Interviewer: The target is a DUF3284 domain-containing protein from Enterococcus cecorum: MKVTRTIPVTSDEFYDCIENEVMQHAQSKKIHSGLTYNILNKKSGINTTIHIIEYTRHQCYSFTFSSLSENITISYHTEETEDGLKIKMEQIIDGYETKKMNKIFKWFSDGVYLGRMTDTIFEMQKKIEKQRKVV

The starting nanobody is: QVQLQESGGGSVQAGGSLRLSCVASGSTDSINFMDWYRQAPGKQRELVAGISSRGRANYGDFVKGRFTISRDNAKNTVYLQMDSLKPEDTAVYYCAAFNFAIAFGPTAYWGHGTQVTVSS

How does it sit?

Designer: The structures and outcomes here are modelled, so they are plausible but unconfirmed by measurement. Numbering is sequential, not an antibody scheme. The binder's CDR3 lays Ile102, Ala103 and Phe104 against a largely hydrophobic patch around target Glu21. CDR1 and CDR2 meet the target helix carrying Arg116, Asp119 and Glu123.

Interviewer: What does the CDR1 edit N32I do?

Designer: Predicted affinity increases, and this variant becomes the parent, the design to build on and compare against. Isoleucine gives up asparagine's hydrogen bond to target Glu123 but still rests against it, suggesting that nonpolar contact is worth more here.

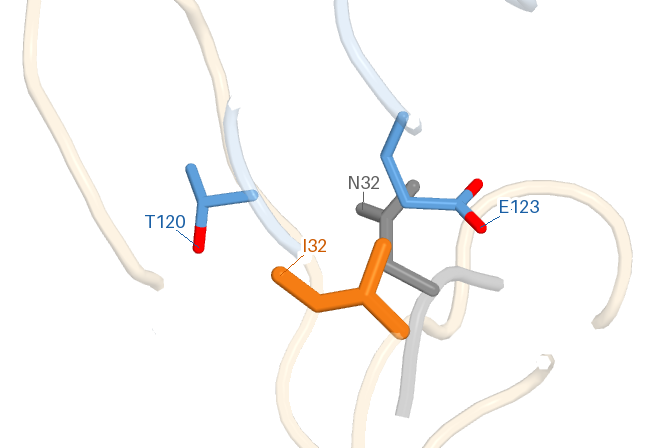
N32I beside target Thr120 and Glu123, with the old side chain gray, the new one orange and target residues blue. Dashes in these pictures mark polar contacts in a single prediction; a bond that most other predictions lack is treated as absent in the text.

Interviewer: And I32V, R56L and I102G together?

Designer: A large predicted loss, with no reliable placement of the binder. In the parent, Ile32 touches target Glu123, Arg56 pairs with target Asp119, and Ile102 nestles among target Phe14, Ile18 and Met124. Glycine would plausibly leave that pocket empty, but any of the edits could contribute.

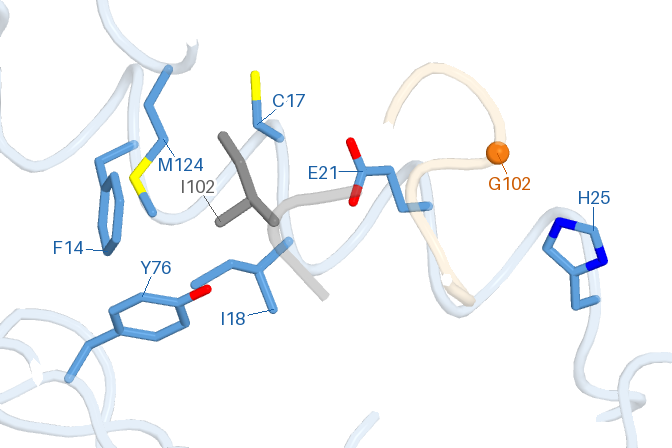
I102G overlaid on the parent's pose, near target Phe14, Ile18 and Met124.

Interviewer: What about N58D, F98I and F104Q?

Designer: The combination is predicted to be advantageous and is carried forward. In CDR2, Asp58 turns a hydrogen bond with target Arg116 into a salt bridge. In CDR3, Ile98 gains contact with target Ile104. Gln104 keeps much of phenylalanine's packing while hydrogen bonding to target Tyr37 and the Glu21 backbone. Better polar pairing may help, though no edit is isolated.

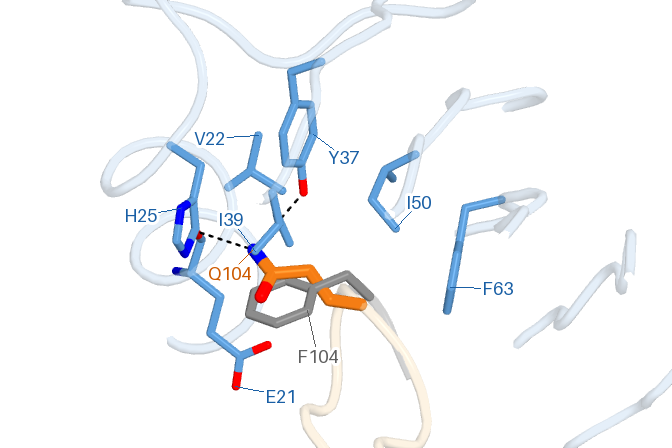
F104Q among target Glu21, Tyr37, Ile39 and Ile50.

Interviewer: G50N, in CDR2?

Designer: The predicted effect is negative. Glycine grazes target Trp107 and Arg116, while asparagine grazes only Arg116, and binder Arg56 loses its hydrogen bond to the target Gly115 backbone. Perhaps the added side chain nudges the loop.

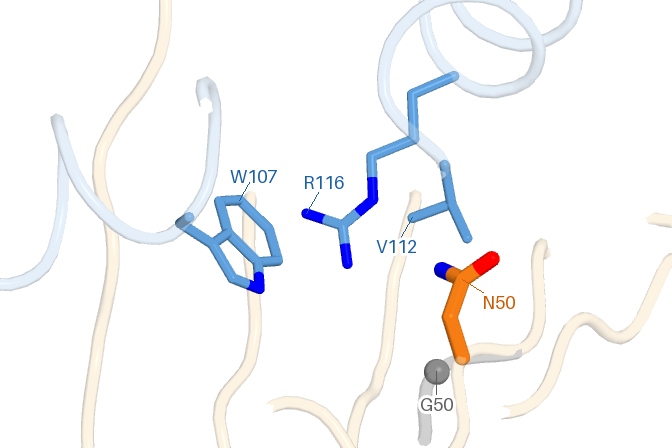
G50N near target Trp107, Val112 and Arg116.

Interviewer: A101S, in CDR3?

Designer: It is predicted to be tolerated, without benefit, so the parent stays. Serine turns a faint contact with target Glu21 into a hydrogen bond, which may only repay the cost of displacing water.

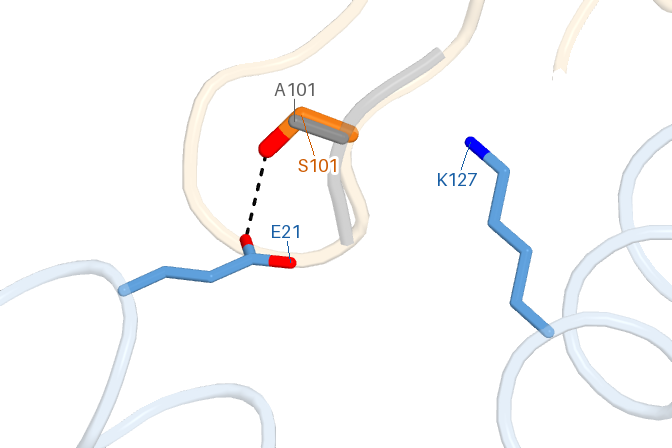
A101S near target Glu21 and Lys127.

Interviewer: How does F33K fare in CDR1?

Designer: Predicted affinity decreases. Phenylalanine lies against target Arg116 and Asp119. Lysine brings a positive charge beside that arginine, whose salt bridge with binder Asp35 disappears. Repulsion and the missing ring probably both matter.

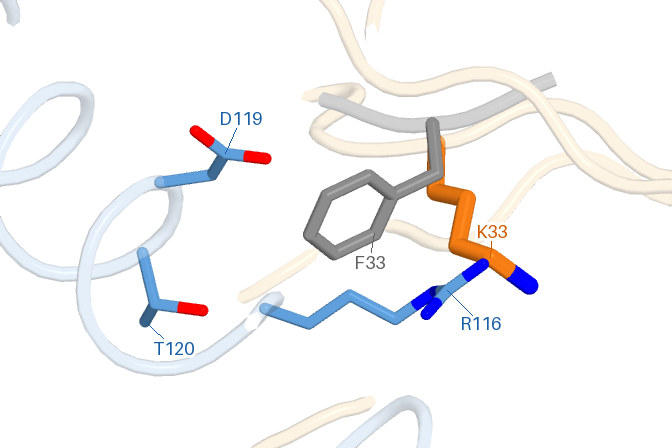
F33K beside target Arg116 and Asp119.

Interviewer: And P106R, in CDR3?

Designer: Predicted affinity is essentially unchanged, so proline stays. Arginine keeps contact with target Phe65 and trades packing against target Ile104 and Phe105 for a hydrogen bond to target Gln91, apparently an even exchange.

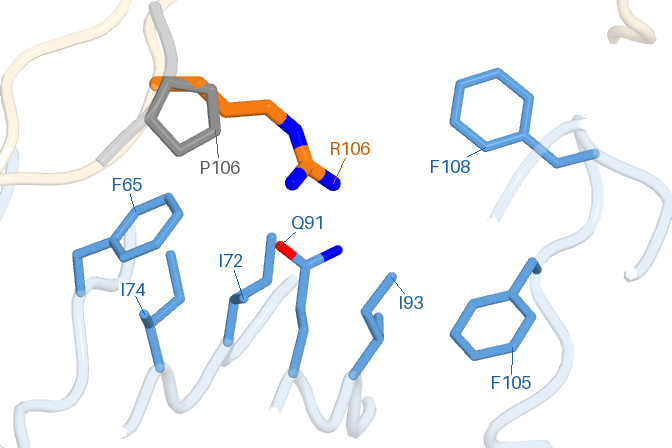
P106R near target Phe65, Gln91 and Phe105.

Interviewer: S52P, S53F and T107V?

Designer: They are predicted to be severely damaging. In CDR2, proline removes Ser52's hydrogen bond to target Asp119. Phe53 and CDR3's Val107 replace glancing contacts with nothing lasting. The lost hydroxyl at 52 is a plausible cause, though not a separable one.

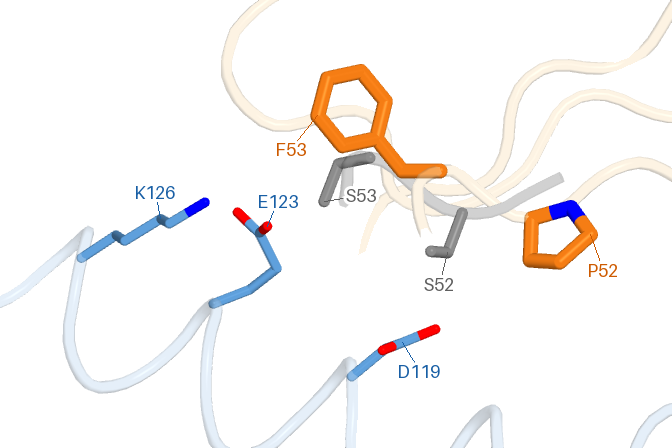
S52P and S53F near target Asp119, Glu123 and Lys126.

Interviewer: F33D with P106H?

Designer: Predicted affinity decreases sharply. Asp33 forms a salt bridge with target Arg116, but the ring's packing is gone. His106 keeps target Phe65 while losing target Ile104 and Phe105. With either charge at 33 appearing in a loss, I infer that packing matters there, though histidine may share the blame.

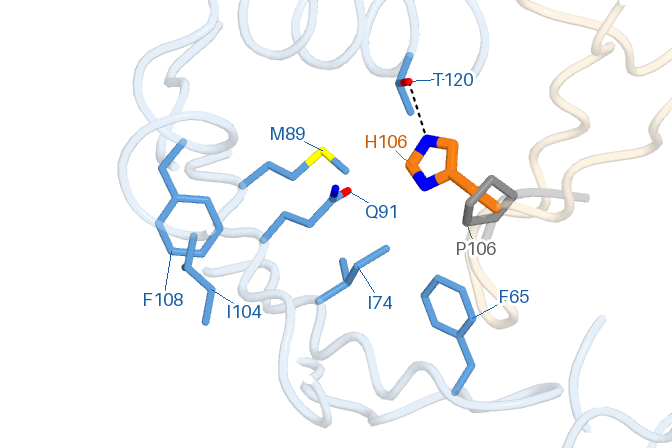
P106H near target Phe65, Ile104 and Phe108.

Interviewer: What about A101R with G105P?

Designer: A predicted gain, giving a new parent. Glycine hardly reaches the target, whereas Pro105 presses against target Ile50 and Phe65 and may stiffen CDR3. Arg101, like alanine, only brushes target Glu21. The contacts hint at proline, but the gain belongs to the pair.

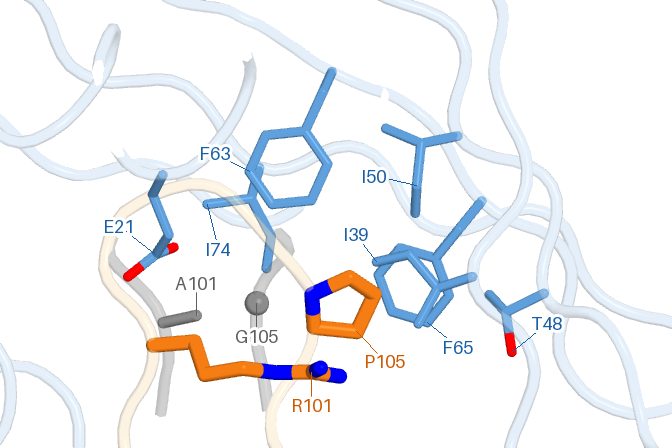
G105P and A101R near target Glu21, Ile50 and Phe65.

Interviewer: F100Y with I102L, in the same loop?

Designer: The predicted effect is strongly negative. Binder Phe100 touches target Thr120, Glu123, Met124 and Lys127, while tyrosine retains only Thr120. Leu102 keeps most of isoleucine's contacts. The added hydroxyl or the altered branching may fit poorly.

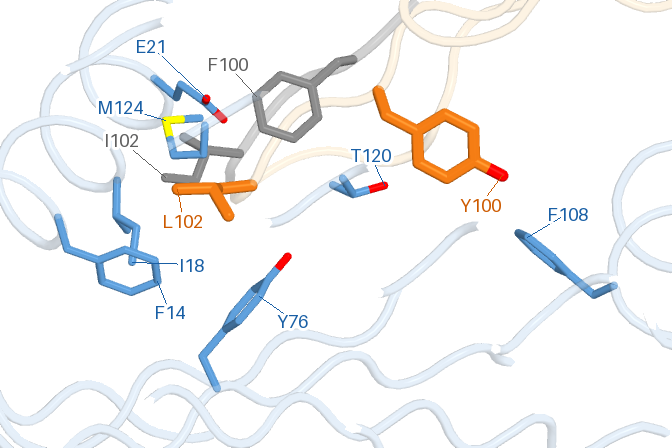
I102L and F100Y near target Phe14, Ile18, Thr120 and Met124.

Interviewer: M34R, I98F and N99E?

Designer: Predicted affinity increases, and this becomes the parent, with Phe98 restored. None of these CDR1 and CDR3 positions holds a lasting target contact before or after, so direct contacts don't explain it. Elsewhere, binder Ser52 gains a hydrogen bond to target Asp119, and binder Arg101 settles against target Glu21.

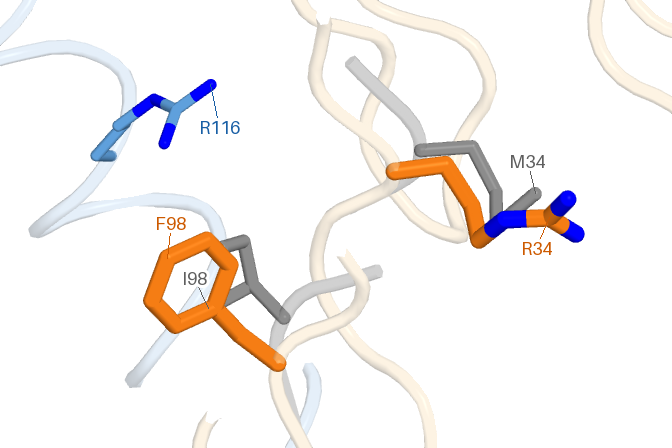
I98F and M34R with target Arg116.

Interviewer: F100Y with P105L?

Designer: That brings a large predicted loss. Leu105 keeps target Phe65 but exchanges target Ile50 and Phe63 for Ile72 and Ile74. Tyr100 retains phenylalanine's partners here, so lost packing cannot be a general explanation for tyrosine. Burying its hydroxyl or losing proline's rigidity could be costly.

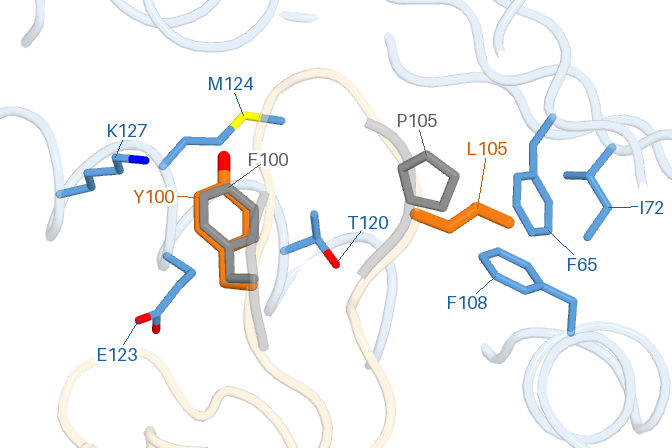
F100Y and P105L near target Phe65, Ile72, Thr120 and Met124.

Interviewer: Q104Y with P105F?

Designer: The pair is predicted to be damaging. Tyr104 still bonds to target His25 but loses glutamine's hydrogen bonds to target Glu21 and Tyr37. Phe105 swaps target Phe63 for Thr48. Extra aromatic bulk seems a poor substitute for that polar network.

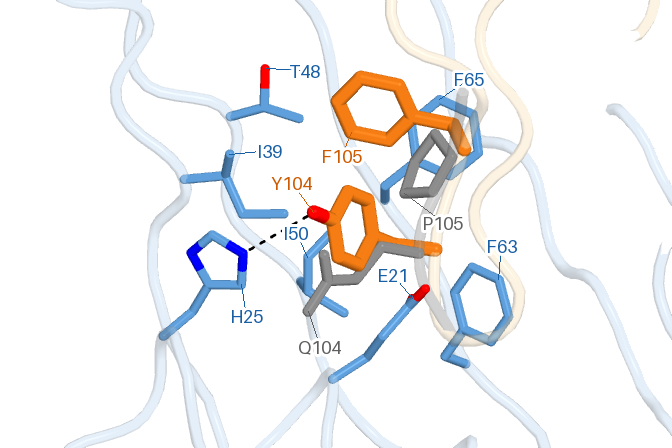
Q104Y and P105F near target Glu21, His25, Thr48 and Phe65.

Interviewer: I32N, F100Y and A108G?

Designer: Predicted affinity decreases steeply. Asn32 regains its hydrogen bond to target Glu123 but loses isoleucine's contacts with target Asp119 and Thr120. Tyr100 trades target Lys127 for Thr120, and CDR3's Gly108 keeps the backbone bond to target Asn41. Undoing N32I probably hurts, and tyrosine may add to that.

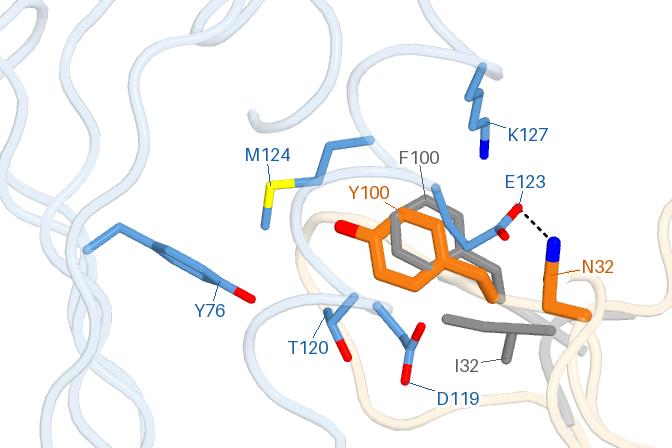
F100Y and I32N near target Asp119, Thr120 and Glu123.

Interviewer: S30D, F33K and F100N?

Designer: The predicted effect is negative, and the binder shifts. CDR1's Asp30 just reaches target Lys127, where serine had no stable contact. Lys33 leaves target Arg116 and Asp119 for Tyr113. Asn100 bonds to the target Thr120 backbone but loses target Met124 and Lys127. Removing both rings may loosen the hold on this helix.

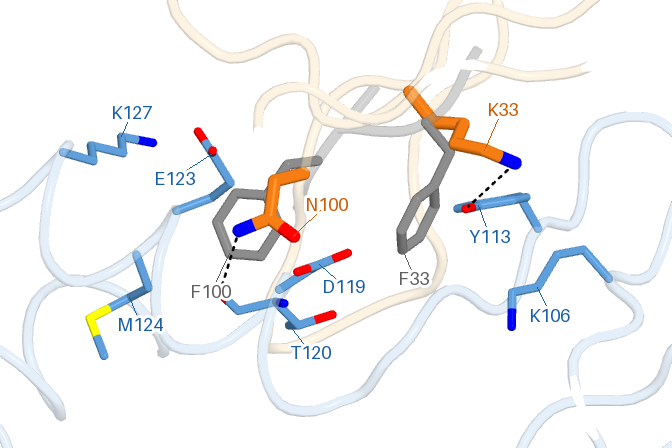
F100N and F33K near target Tyr113, Thr120 and Met124.

Interviewer: Which design is best overall?

Designer: The one carrying N32I, M34R, N58D, N99E, A101R, F104Q and G105P, a large predicted gain over the start: QVQLQESGGGSVQAGGSLRLSCVASGSTDSIIFRDWYRQAPGKQRELVAGISSRGRADYGDFVKGRFTISRDNAKNTVYLQMDSLKPEDTAVYYCAAFEFRIAQPPTAYWGHGTQVTVSS

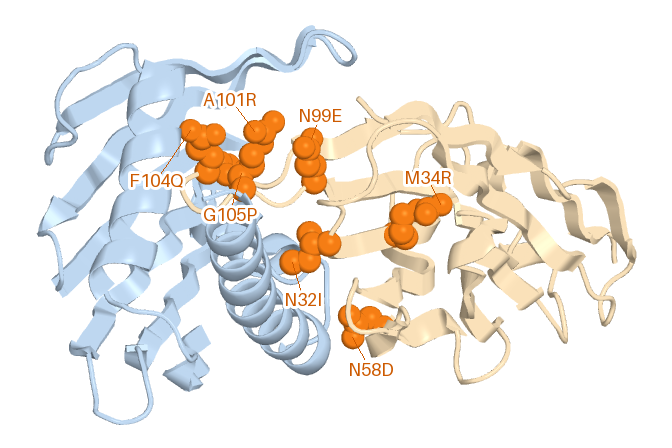
The final complex, with the target pale blue, the binder pale orange and side chains that differ from the start as orange spheres.

Interviewer: So what does this target want from a binder?

Designer: In CDR3, the predictions favor hydrophobic Phe100 and Ile102 against target Met124 and the adjoining pocket, with the backbone at 102 to 104 bonded to target Glu21. They also favor a polar glutamine at 104 and a compact proline at 105. Along the charged helix, the preferred binder has nonpolar Ile32 and aromatic Phe33, acidic Asp35 and Asp58 facing target Arg116, and Ser52, Arg54 and Arg56 around target Asp119.

They disfavor asparagine at binder position 50, charge at 33, proline at 52, tyrosine at 100, glycine at 102 and bulkier residues at 105. Only G50N and F33K appear alone, so the other warnings rest on combined edits.